# Fitting a minibinder to HelX

The starting design is a 94-residue minibinder of helices and strands, and it has no reliably predicted position on its target, the thiol:disulfide interchange protein HelX from Rhodobacter capsulatus. All structures and binding outcomes here are computed, not measured.

Target sequence: GYFAMQQNDPNAMPTALAGKEAPAVRLEPLGAEAPFTDADLRDGKIKLVNFWASWCAPCRVEHPNLIGLKQDGIEIMGVNWKDTPDQAQGFLAEMGSPYTRLGADPGNKMGLDWGVAGVPETFVVDGAGRILTRIAGPLTEDVITKKIDPLLAGTAD

Starting binder: MKFEGLTKEDFKKFLKNKDEIKKIAKEEIEEVEDIHIAYYGGLLKIAFLSKEEEIQGSLKIRNGKIKVSAINNPELYAKASEKIIKLLEEILEE

Every swap is made in the binder. Each design is built from, and compared with, the best so far, called the reference.

## The binder's strands, loops and first helix

Problem. Neither old residue has a defined contact. What follows from swapping histidine 36 to valine and tyrosine 39 to tryptophan, both on the first strand?

Solution. Predicted affinity falls. The binder still has no dependable placement, so contacts cannot explain why.

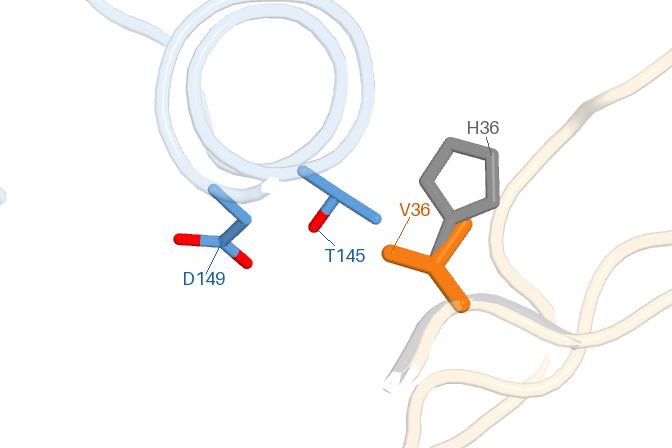
Histidine 36 to valine near target Thr145 and Asp149, with the old binder overlaid on the new pose, the old side chain gray, the new orange and target residues blue. In every panel, a dashed line is a polar contact in that particular model; the text counts only contacts that most of the models share.

Problem. Still without defined contacts, what about lysine 8 and aspartate 19 to glutamate in the first helix, glutamate 53 to glycine in a loop, and arginine 62 to lysine on the third strand?

Solution. Predicted affinity is about unchanged and the placement remains uncertain. The start stays the reference.

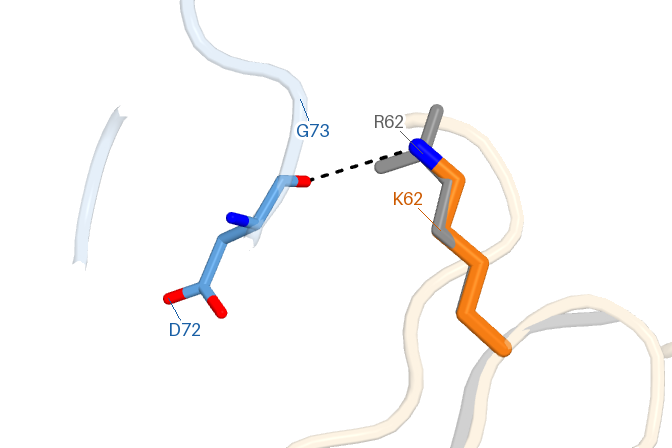
Arginine 62 to lysine near target Asp72 and Gly73, with the old binder overlaid.

Problem. What happens on swapping lysine 8 to leucine and loop glutamate 54 to proline, neither with a known partner?

Solution. The design is predicted to bind better and becomes the reference. A defined pose appears, with Leu8 against target Gly154 and Pro54 grazing target Asp142. Proline may stiffen the loop or remove repulsion from that aspartate, though either swap could be responsible.

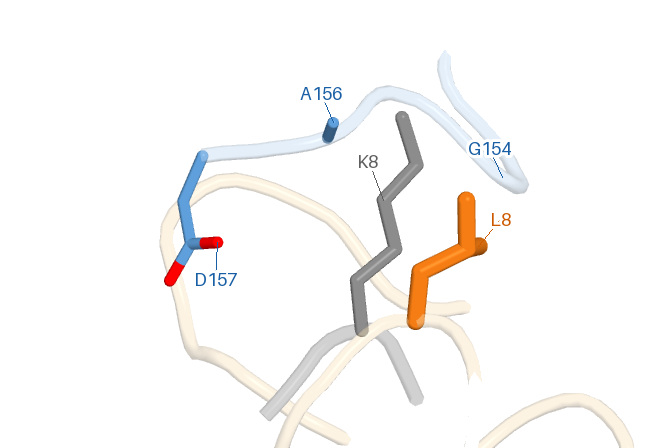
Lysine 8 to leucine near target Gly154, Ala156 and Asp157.

Problem. First-strand Tyr40 rests on target Ile74 and Leu152 and hydrogen-bonds to Asp149, while Pro54 grazes target Asp142. How do tyrosine 40 to phenylalanine and proline 54 to glutamate fare?

Solution. Predicted affinity falls, and the pose becomes uncertain. Losing the hydroxyl or returning an acid beside Asp142 could each contribute.

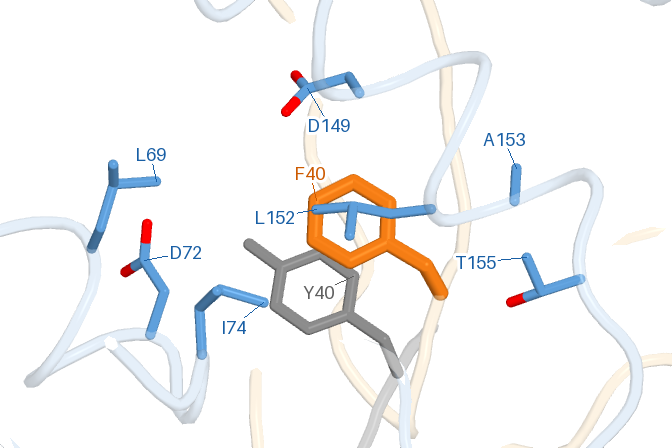
Tyrosine 40 to phenylalanine near target Ile74, Asp149 and Leu152.

Problem. Leu8 touches target Gly154, and His36 touches target Thr145. What comes of leucine 8 to lysine and histidine 36 to lysine?

Solution. Predicted affinity rises, and both swaps are kept. Lys8 has no lasting contact, so the leucine appears dispensable. Lys36 still meets Thr145, binder Lys45 gains a hydrogen bond to that threonine, and Tyr40 reaches target Ala153, although some loop packing is lost. Added positive charge may suit this acidic surface.

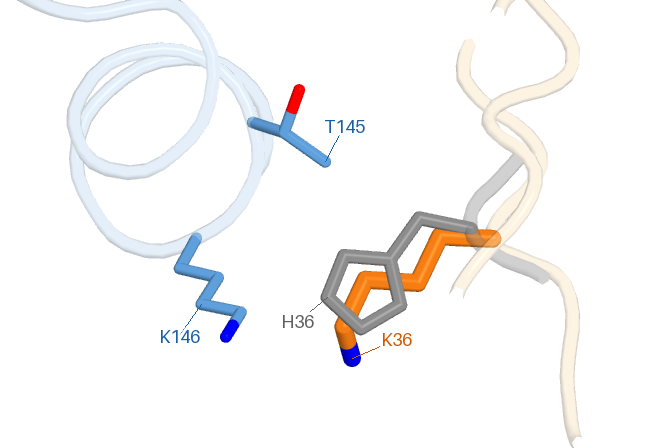
Histidine 36 to lysine near target Thr145 and Lys146.

## The sheet facing target Asp72 and Asp149

Problem. Second-strand Lys45 forms salt bridges with target Glu141 and Asp149 and hydrogen-bonds to Thr145; helical Phe11 has no regular partner. What do phenylalanine 11 to isoleucine and lysine 45 to histidine do?

Solution. The design is predicted to bind worse and loses its defined placement. Histidine, shorter and mostly neutral, probably cannot bridge those acids, though the helix swap may also matter.

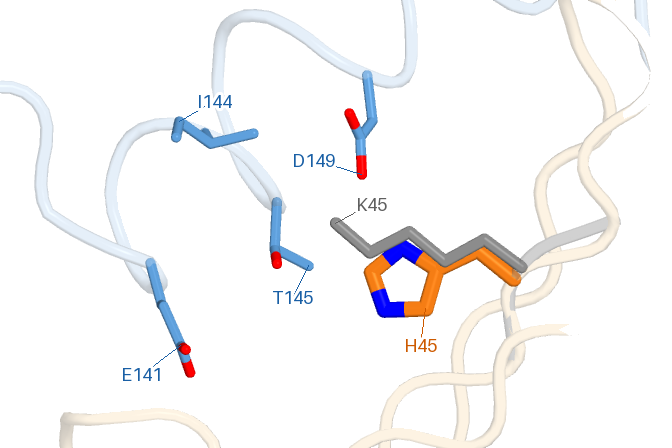
Lysine 45 to histidine near target Glu141, Thr145 and Asp149.

Problem. Tyr39 brushes target Ala153, and second-strand Leu43 lies against target Asp72. What about tyrosine 39 to methionine and leucine 43 to arginine?

Solution. Predicted affinity probably falls. Arg43 forms salt bridges with target Asp72 and Asp149, and Met39 makes only light contacts. Tyr40 loses its hold on Asp149, suggesting that the new bridges displace an existing interaction.

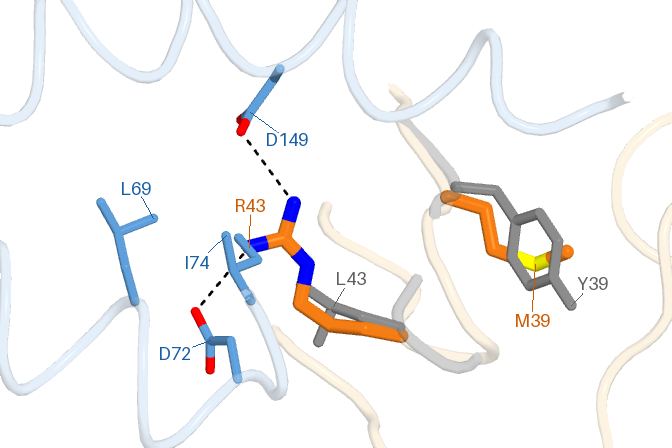
Leucine 43 to arginine and tyrosine 39 to methionine, with target Asp72, Ile74 and Asp149 and the old binder overlaid.

Problem. Tyr40 bonds to target Asp149, third-strand Lys60 pairs with target Asp72, and Lys18 and Ile37 lack stable contacts. What follows from lysine 18 to isoleucine, isoleucine 37 to valine, tyrosine 40 to phenylalanine and lysine 60 to isoleucine?

Solution. Predicted affinity falls sharply, leaving no reliable pose. Removing polar links to both aspartates is a plausible cause, but no swap is isolated.

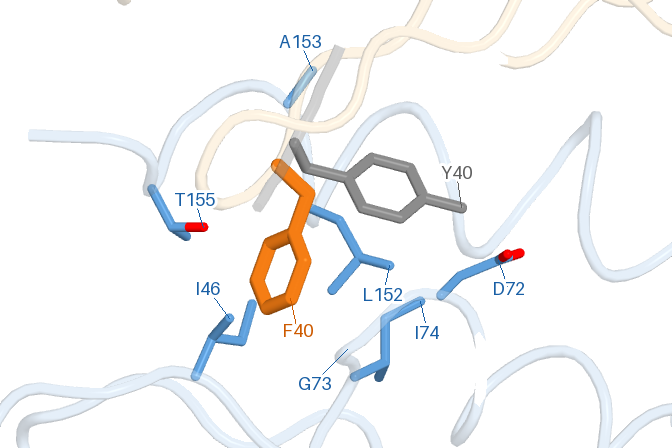
Tyrosine 40 to phenylalanine near target Ile74, Leu152 and Ala153.

Problem. Tyr40 and Lys60 hold those same aspartates, fourth-strand Lys67 grazes target Gln71, and Leu15 has no lasting contact. How do leucine 15 to serine, tyrosine 40 to isoleucine, lysine 60 to arginine and lysine 67 to asparagine fare?

Solution. The prediction is that this design probably binds worse. Arg60 keeps the Asp72 bridge and, like Asn67, engages Gln71, while Ile40 packs without a hydrogen bond. The pose shifts and Lys45 loses its bridge to target Glu141, which may outweigh the gains.

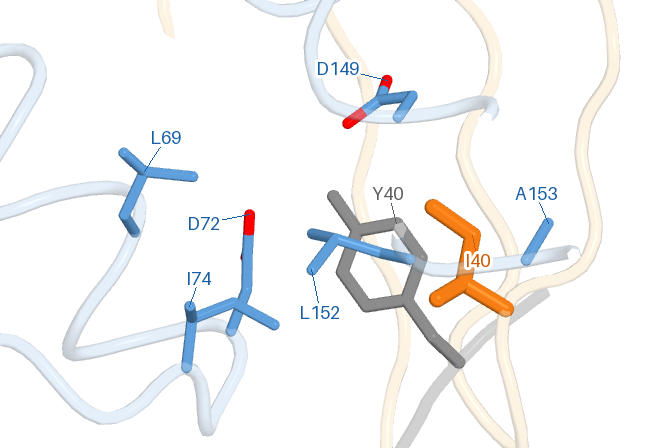
Tyrosine 40 to isoleucine near target Asp149, Leu152 and Ala153.

## The loop by target Lys146 and the neighboring strands

Problem. Glu53 forms a salt bridge with target Lys146 but also lies near target Asp142; fourth-strand Ala70 has no regular partner. What happens with glutamate 53 to glycine and alanine 70 to glycine?

Solution. Predicted affinity rises, making this the reference. The Gly53 backbone hydrogen-bonds to Lys146, Ile55 moves from target Asp142 to Glu141, and Arg62 settles against target Asp72. Relief of charge repulsion is possible, but these paired swaps cannot establish it.

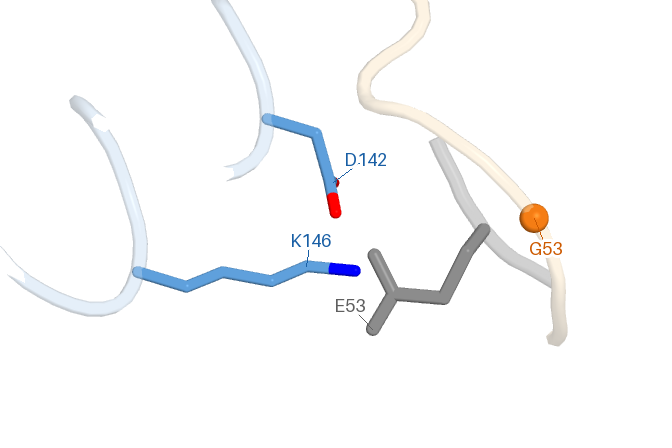
Glutamate 53 to glycine near target Asp142 and Lys146.

Problem. Lys8 has no stable contact, and Lys60 pairs with target Asp72. What comes of lysine 8 to serine and lysine 60 to phenylalanine?

Solution. This design is predicted to bind worse. Phe60 only skims Asp72, and Lys45 loses its hydrogen bond to target Thr145. The lost salt bridge is the likelier cause, since an aromatic ring offers a carboxylate no countercharge.

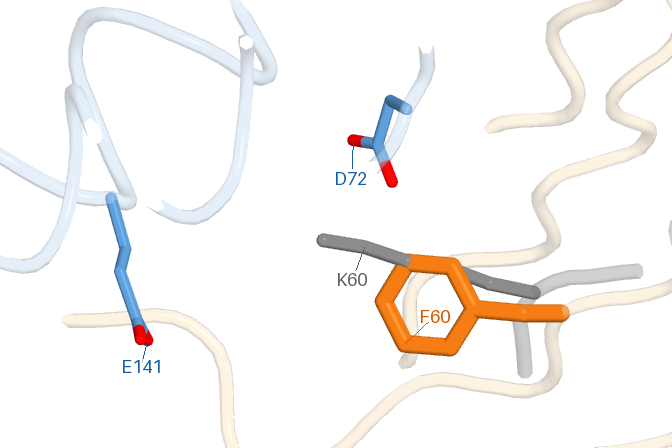
Lysine 60 to phenylalanine, with target Asp72 and Glu141.

Problem. Tyr40 lies against target Ile74, Leu152 and Ala153 and bonds to Asp149; second-strand Leu49 brushes target Lys146. What do tyrosine 40 to phenylalanine and leucine 49 to phenylalanine do?

Solution. Predicted affinity falls. Phe40 keeps the packing but not the hydrogen bond, and Phe49 covers target Thr145 and Lys146. In this setting, the added packing apparently does not repay the lost bond.

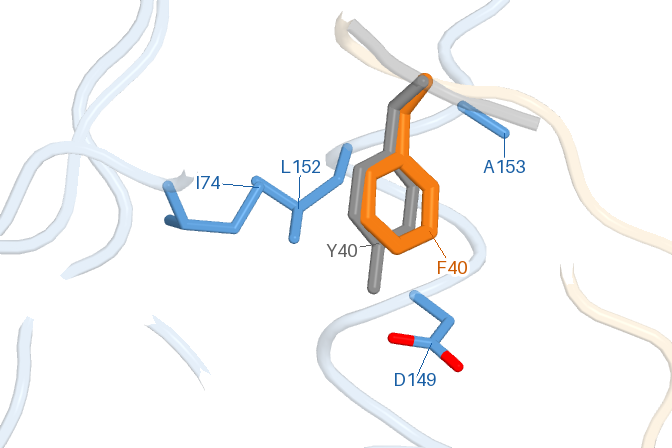
Tyrosine 40 to phenylalanine near target Ile74, Asp149, Leu152 and Ala153.

Problem. Tyr40 and Leu49 sit as before, loop Gly41 has no lasting contact, and Leu43 touches target Asp72. What about tyrosine 40 to phenylalanine, glycine 41 to alanine, leucine 43 to threonine and leucine 49 to phenylalanine?

Solution. The design is predicted to bind better, and all four swaps enter the reference. Ala41 meets target Gly73, Thr43 hydrogen-bonds to the Asp72 backbone, and the rings pack much as in the previous design. Only Ala41 and Thr43 distinguish the two designs, so that pair makes the difference, probably by fitting closely against the target's backbone.

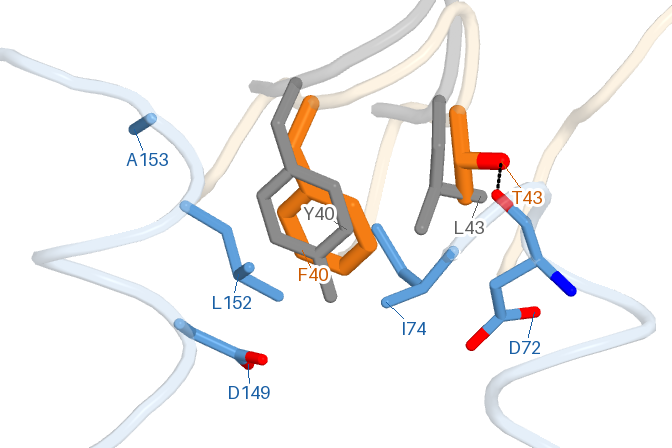
Tyrosine 40 to phenylalanine and leucine 43 to threonine near target Asp72, Ile74 and Asp149.

Problem. Gly53 now lightly touches target Asp142 and Lys146, while Asp19 has no regular partner. How do aspartate 19 to glutamate and glycine 53 to glutamate fare?

Solution. Predicted affinity falls. Glu53 merely grazes Lys146, Glu19 finds no partner, and Lys8 gains a salt bridge to target Asp157. These contacts do not clearly explain the decline.

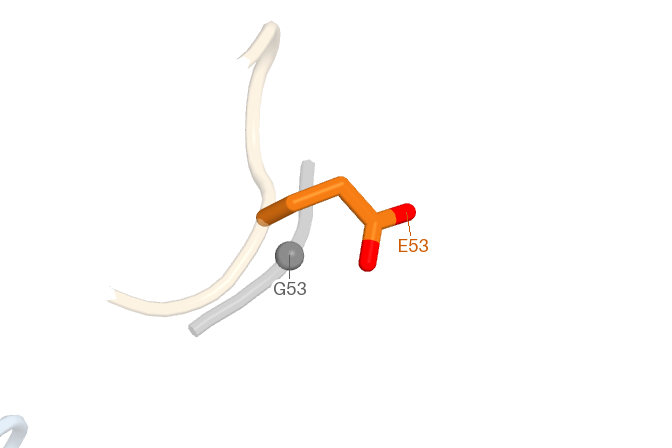
Glycine 53 to glutamate, with no target residue close enough to draw.

Problem. Gly53 has the same light contacts, and Gly70 has none that persist. What follows from glycine 53 to glutamate and glycine 70 to alanine?

Solution. Predicted affinity holds about level, and the reference stands. Glu53 bonds to target Lys146 through its backbone, which requires no particular side chain. Undoing both earlier swaps costs little here, so their benefit seems to depend on context.

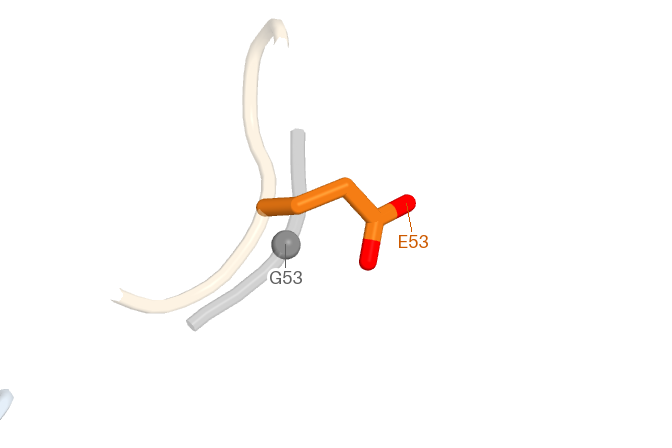
Glycine 53 to glutamate, without any target residue in drawing range.

## Around the backbone of target Asp72

Problem. Thr43 and Arg62 both touch target Asp72 and hydrogen-bond to its backbone. What happens with threonine 43 to tyrosine and arginine 62 to lysine?

Solution. The design is predicted to bind far worse, with no trustworthy placement. Tyrosine may crowd the site, and lysine may fail to reproduce arginine's reach and bonding geometry.

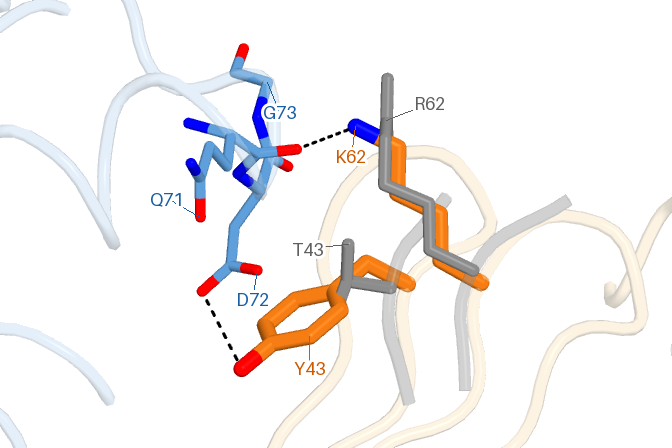
Arginine 62 to lysine and threonine 43 to tyrosine near target Gln71, Asp72 and Gly73.

Problem. Arg62 holds that backbone, and Lys67 brushes target Gln71. What comes of arginine 62 to serine and lysine 67 to histidine?

Solution. Predicted affinity falls steeply. Ser62 hydrogen-bonds to target Asp72 but lacks arginine's packing and backbone bond, and His67 has no stable contact. Phe49 also leaves target Thr145, and Ile55 leaves target Asp142, suggesting a wider disturbance that new contacts elsewhere do not offset.

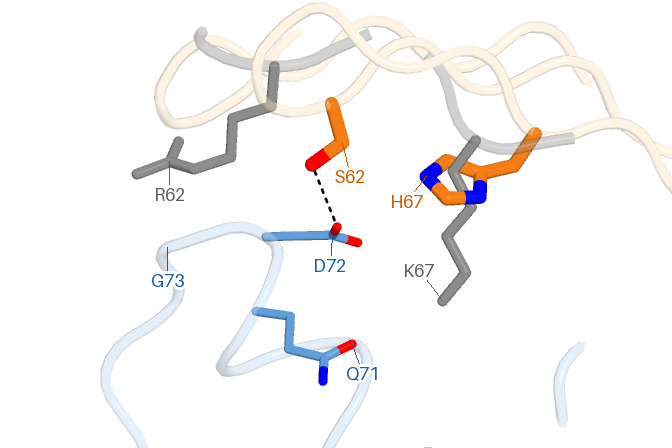
Arginine 62 to serine and lysine 67 to histidine near target Gln71, Asp72 and Gly73.

Problem. Phe49 covers target Thr145 and Lys146, while Arg62 holds target Asp72. What do phenylalanine 49 to leucine and arginine 62 to lysine do?

Solution. There is a large fall in predicted affinity, and the pose becomes undefined. Earlier references dock with Leu49, so suspicion rests more on Lys62, although it is never tested alone.

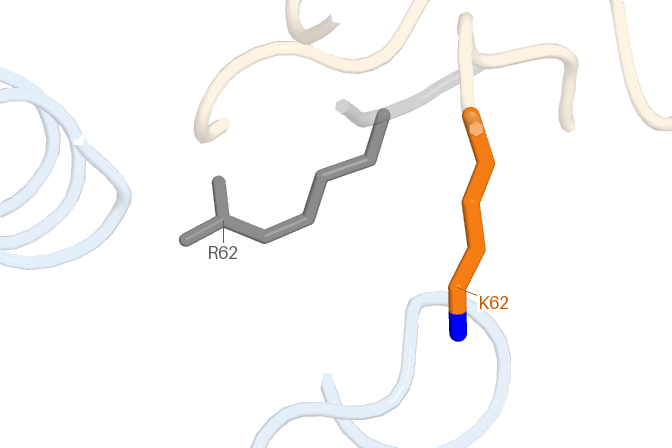
Arginine 62 to lysine, with the old binder overlaid and no target residue close enough to draw.

## The whole interface

The best design is the reference that introduces Phe40, Ala41, Thr43 and Phe49, and it also carries Lys36, Gly53, Pro54 and Gly70. It is predicted to bind far better than the start, with moderate confidence in its modelled interface.

Final binder: MKFEGLTKEDFKKFLKNKDEIKKIAKEEIEEVEDIKIAYFAGTLKIAFFSKEGPIQGSLKIRNGKIKVSGINNPELYAKASEKIIKLLEEILEE

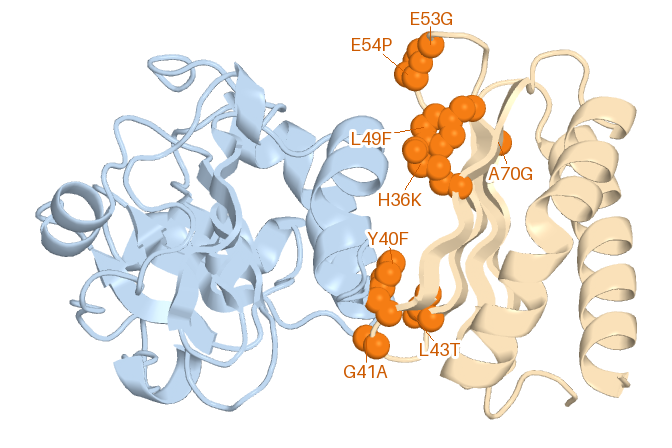
The final complex, with the target pale blue, the binder pale orange and side chains that differ from the start as orange spheres.

The predictions favor well-placed positive side chains facing HelX's acids: Lys45 between target Glu141 and Asp149, Lys60 beside target Asp72, and Arg62 reaching that residue's backbone. Nearby they favor the compact pair Ala41 and Thr43, against target Gly73 and Asp72.

For packing, they favor an aromatic ring at binder position 40 over target Ile74 and Leu152, with phenylalanine coming out ahead only alongside Ala41, Thr43 and Phe49. Phe49 and Ile55 cover the helical surface around target Thr145, and Pro54 accompanies every defined pose. The case for glycine at binder positions 53 and 70 is mixed.

Designs fare worse in the predictions when they remove the charge at binder position 45 or 60, replace Arg62 in the docked binder, or put arginine or tyrosine at position 43. Each of these changes comes with other swaps, so the advice to avoid them remains an inference.